The helical face of this DUF1059 domain-containing protein posed a mixed chemical problem: nonpolar side chains that gain from burial lay among glutamates that are costly to strip of water.

Target sequence: MSGGMCMVKTFTCRDVGEDCDWKGSHETEEGLMELIFEHAIKVHKENPAEYSPEVMAQIKGAFKEA

Starting antibody Fv: VH: QVQLQESGPGLVKPSETLSLTCTVSGGSIGSGISLWGWIRQPPGKGLEWIGSIYYWGSPTYNPSLKSRVTISVDTSKNQFSLKMNSMTAADTAVYYCARGDPSELDDPFALFSGLFNYWGQGTLVTVSS VL: QSALTQPPSVSGAPGQRVAISCTGSSAFSGPFSKFHWYQQLPRTAPKLLIYGDDKRPSGVPDRFSGSQSGTSASLVITGLQPEDEADYFCQSSEGMFSPIVFGTGTKVTVL

Nothing was measured; all structures and effects on binding were computed predictions. HC and LC mark the antibody's heavy and light chains, each numbered sequentially, and unprefixed residues belong to the target. Each variant was compared with its parent, the best design so far. The starting Fv could not be placed reliably on the target.

## Variant 1

HC F109->L + LC G95->N was neither favored nor disfavored by the calculation and was set aside. HC L109, in CDR-H3, rested on I41, and LC N95, in CDR-L3, on E34. The parent offered no dependable contacts for comparison.

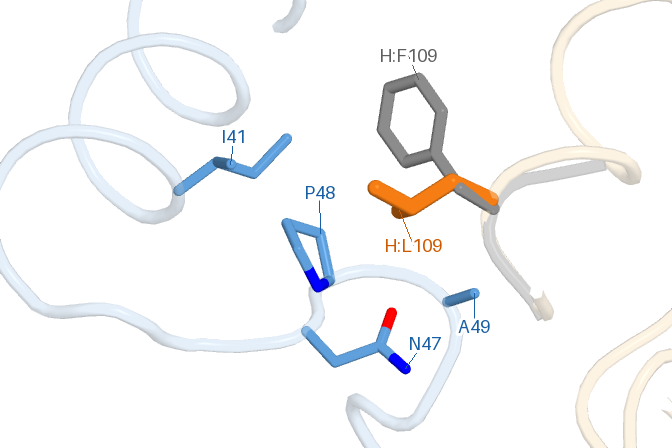
HC F109->L near I41, N47, P48 and A49, with the old side chain gray, the new one orange and target residues blue. Only one of the repeated predictions is pictured each time, with dashes for its possible hydrogen bonds; only those that persist from model to model count as bonds in the text.

## Variant 2

The calculation strongly favored HC I33->K, which became the parent. The Fv now had a defined position, with this CDR-H1 lysine lying against E50 and Y51 and hydrogen-bonding to the E50 backbone. Unlike isoleucine, lysine ends in a charged hydrogen-bond donor, which probably helped anchor the loop.

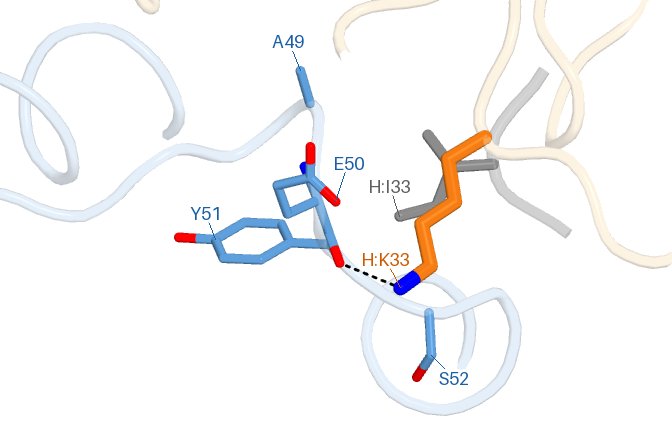
HC I33->K beside A49, E50 and Y51.

## Variant 3

HC K33->L + HC Y55->L was strongly disfavored. In the parent, HC Y55 of CDR-H2 had touched P53 and M56 and hydrogen-bonded to the Y51 backbone. Leucine side chains could replace neither that bond nor the lysine's, perhaps explaining why no reliable placement remained.

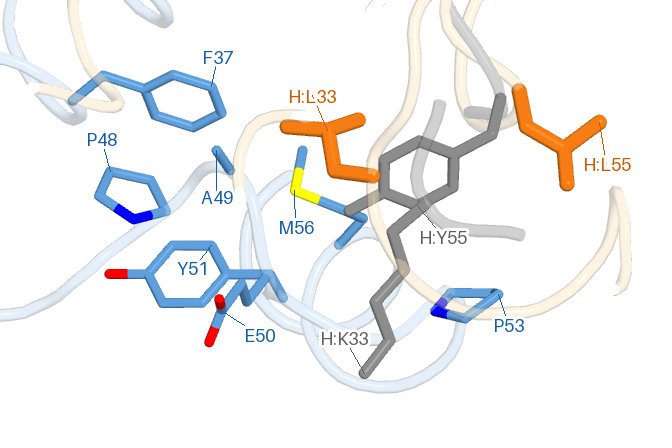
HC K33->L + HC Y55->L near E50, Y51, P53 and M56.

## Variant 4

HC F112->L made little difference, and the parent stayed. The CDR-H3 ring had covered F37, P48 and A49; leucine kept F37 and A49. New contacts, HC P102 with E50 and LC M96 with M33, may have offset the smaller side chain.

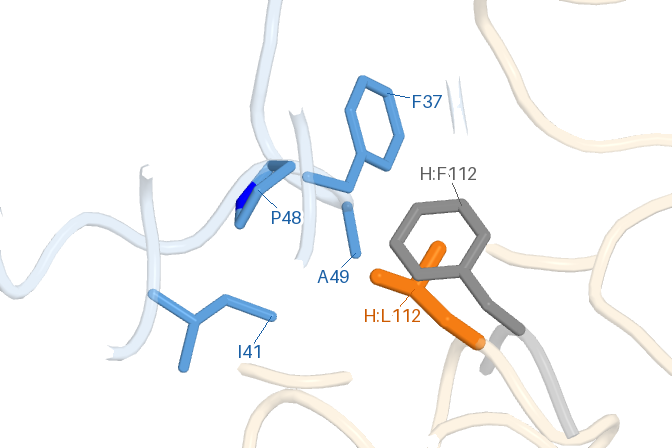
HC F112->L beside F37, P48 and A49.

## Variant 5

HC Y55->F was heavily disfavored by the calculation. Removing only the hydroxyl left the Fv's position uncertain. Since the ring could in principle still cover P53 and M56, the hydrogen bond to the Y51 backbone appeared important in this parent.

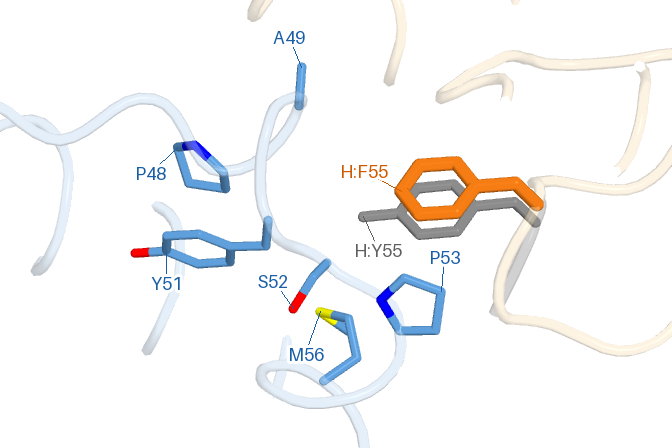
HC Y55->F near Y51, P53 and M56.

## Variant 6

Tried alone, HC F109->L was disfavored. Phenylalanine had spanned E38, I41 and K42, whereas leucine reached only I41, which neighboring HC P108 no longer touched. A broad ring probably suited this site by covering the carbon stems of the charged residues as well as the isoleucine.

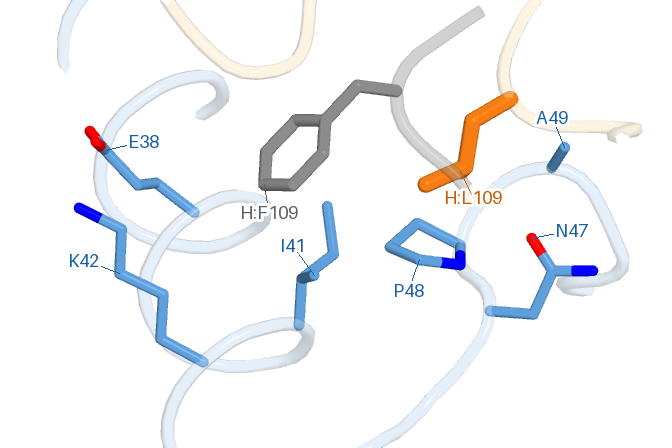
HC F109->L against E38, I41 and K42.

## Variant 7

HC K33->L + HC G57->F + HC S58->T was favored and became the parent. HC L33 traded the lysine's contacts for nonpolar ones with F37 and A49. In CDR-H2, previously unengaged positions joined the interface: HC F57 lay against M33 and M56, and HC T58 hydrogen-bonded to E30.

HC W56 shifted from F37 to P53, while HC Y55 lost P53 and its bond to Y51. Added nonpolar burial plausibly outweighed the lost backbone bonds, though no single swap could be credited.

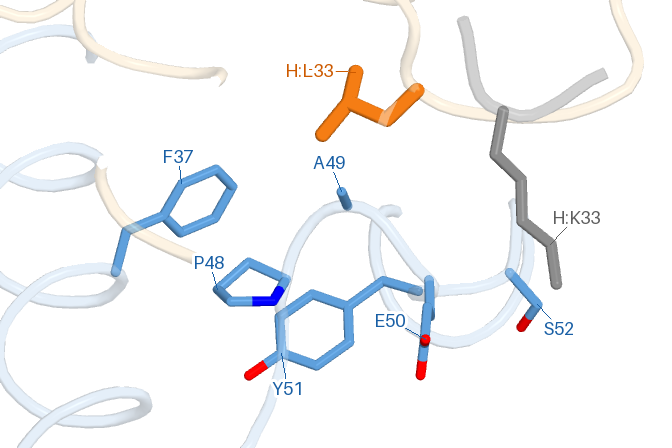
HC K33->L among F37, A49, E50 and Y51.

## Variant 8

The calculation was indifferent to LC F97->R, so it was not kept. The CDR-L3 arginine preserved phenylalanine's contact with E30, touched G31, hydrogen-bonded to H26 and formed a salt bridge with E34. CDR-H2 gained contacts with E30, but LC F32 left F37. The cost of desolvating charges may have canceled the gains.

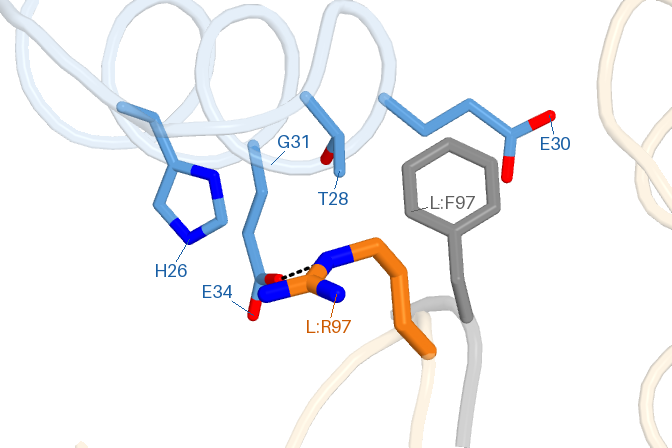
LC F97->R near H26, E30, G31 and E34.

## Variant 9

HC F112->L + LC F97->H was strongly disfavored. Both new side chains kept their predecessors' partners, and HC L111 gained A49, while HC T58 lost its bond to E30. These modest changes did not explain so large a penalty.

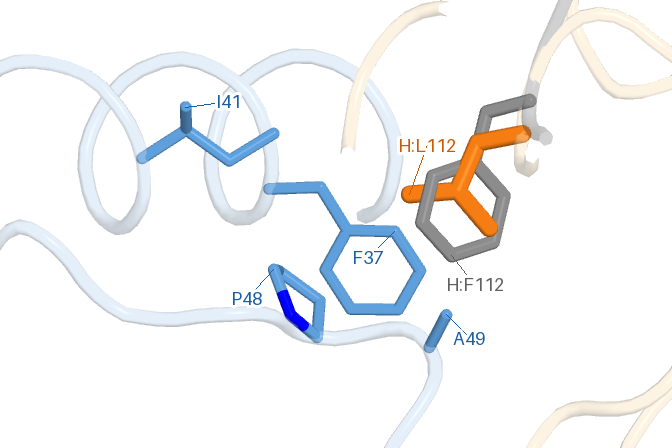
HC F112->L near F37, P48 and A49.

## Variant 10

HC T58->S came out about level with the parent, which was retained. Serine only grazed E30, where threonine had made a hydrogen bond, suggesting that this bond contributed little to predicted binding.

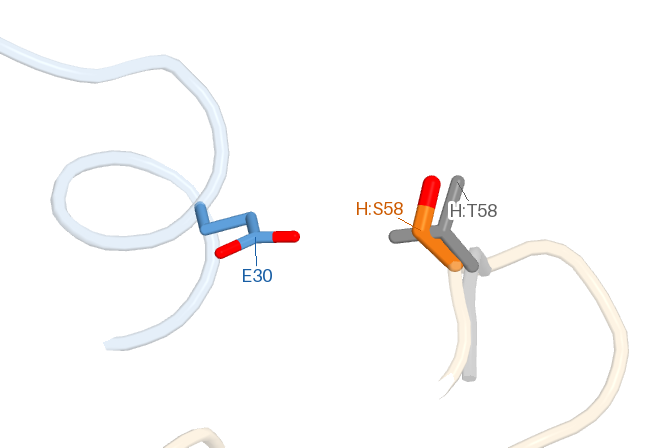
HC T58->S beside E30.

## Variant 11

The calculation disfavored HC F109->T + HC L111->D. Threonine kept I41 but gave up E38 and K42, as leucine had in variant 6. Aspartate brushed N47 and A49, where HC L111 had only skimmed A49. Losing the ring was a likely cause, although the added charge on an acidic face may have contributed.

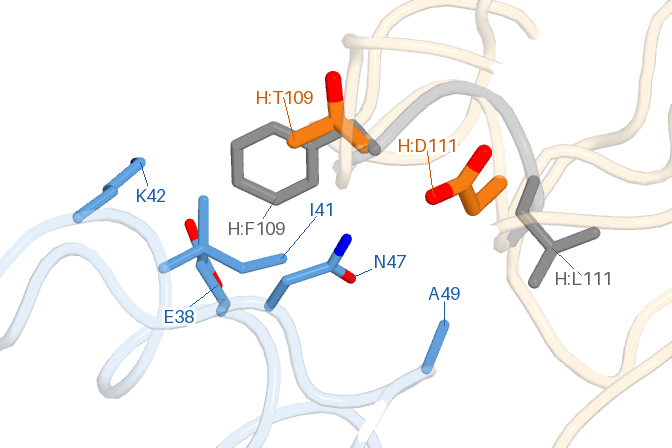
HC F109->T + HC L111->D near E38, I41, K42, N47 and A49.

## Variant 12

HC L111->W + LC F97->R was disfavored by a wide margin. Tryptophan met A49 more fully than leucine had, and arginine added a salt bridge to the existing E30 contact. The contacts gave no explanation. Because arginine alone had been neutral, suspicion fell on the bulky tryptophan or the combination.

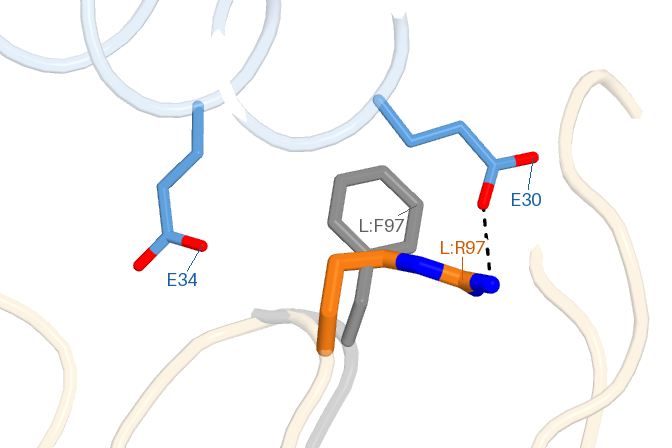
LC F97->R beside E30 and E34.

## Variant 13

LC G95->F + LC M96->L was sharply disfavored. Phenylalanine, like glycine, scarcely reached E34. Leucine retained methionine's contacts with E34 and F37, adding M33 and a backbone hydrogen bond to E34. However, HC L33 lost F37 and HC T58 its bond to E30, so reshaping CDR-L3 may have disturbed the heavy chain's fit.

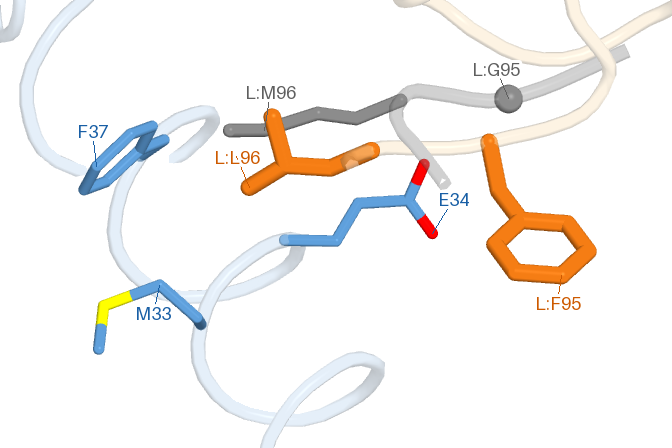
LC G95->F + LC M96->L near M33, E34 and F37.

## Variant 14

The calculation strongly disfavored HC F112->H. Histidine held F37 and A49 but lost P48, and the HC T58 bond to E30 disappeared. Leucine had lost P48 without penalty in variant 4, so placing a polar ring on a nonpolar patch was the likelier problem.

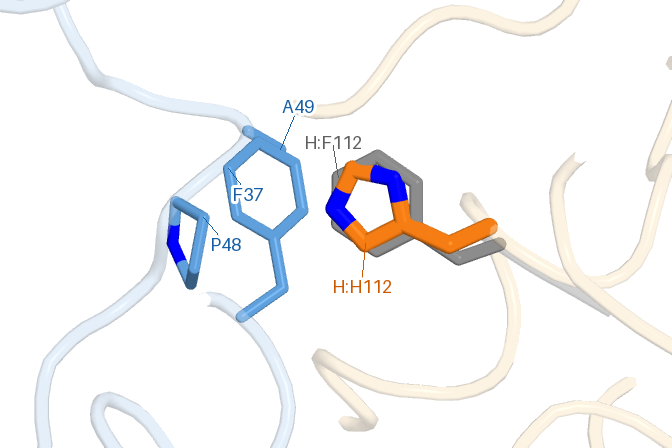
HC F112->H against F37, P48 and A49.

## Variant 15

HC F57->E + HC F109->M + LC F97->K was heavily disfavored. The parent's rings had covered M33 and M56, the surface around I41, and E30, respectively; without them, no trustworthy complex emerged. A carboxylate facing methionines was plausibly costly, but the swaps' effects could not be separated.

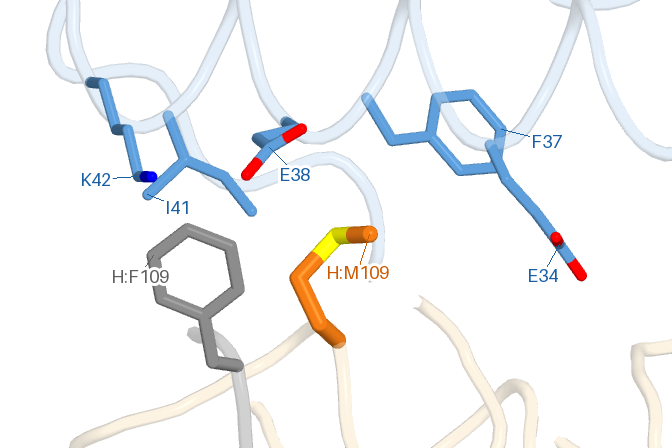
HC F109->M near E38, I41 and K42.

## Variant 16

HC S103->G + HC F112->L was favored by the calculation and carried forward. Neither serine nor glycine at HC position 103 made steady contact, and leucine kept F37, P48 and A49. HC P102 gained E50 and HC L111 settled on A49, while HC T58 lost its bond to E30. Glycine may have let CDR-H3 fit more closely, but neither swap was tested alone in this parent.

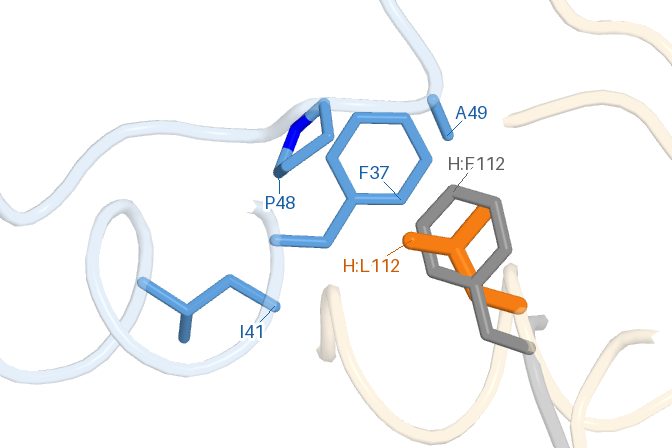
HC F112->L among F37, I41, P48 and A49.

## The resulting design

Variant 16 was the best overall and was strongly favored over the start. It carried HC I33->L + HC G57->F + HC S58->T + HC S103->G + HC F112->L, with the light chain unchanged.

Final sequence: VH: QVQLQESGPGLVKPSETLSLTCTVSGGSIGSGLSLWGWIRQPPGKGLEWIGSIYYWFTPTYNPSLKSRVTISVDTSKNQFSLKMNSMTAADTAVYYCARGDPGELDDPFALLSGLFNYWGQGTLVTVSS VL: QSALTQPPSVSGAPGQRVAISCTGSSAFSGPFSKFHWYQQLPRTAPKLLIYGDDKRPSGVPDRFSGSQSGTSASLVITGLQPEDEADYFCQSSEGMFSPIVFGTGTKVTVL

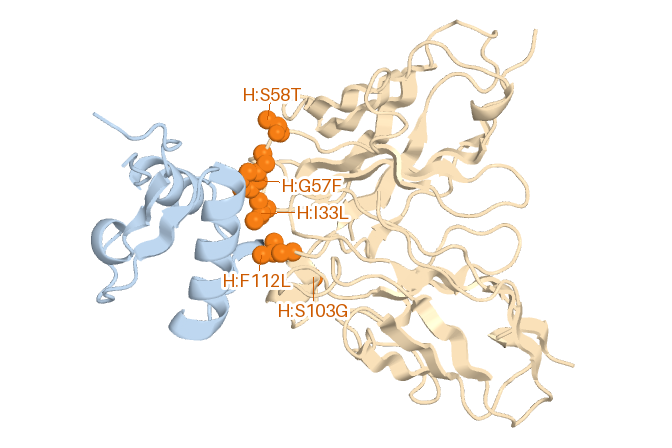
The final complex, with the target pale blue, the binder pale orange and side chains changed from the start as orange spheres.

The predictions favored broad nonpolar coverage of this face: leucines at HC 33 and 112 over F37 and A49, aromatic rings at HC 56 and 57 over P53, M56 and M33, and phenylalanine at HC 109 across E38, I41 and K42. HC P102, P108 and L111 extended that surface, while LC P31, F32, M96 and F97 lined the helix from E30 to E38.

Backbone hydrogen bonds appeared useful early but became dispensable as nonpolar coverage grew, and variants with new salt bridges to the glutamates gained nothing. The calculation argued against shrinking HC 109 or making HC 112 polar and, less certainly because those swaps came in combinations, against charge at HC 57 or extra bulk at HC 111 and LC 95.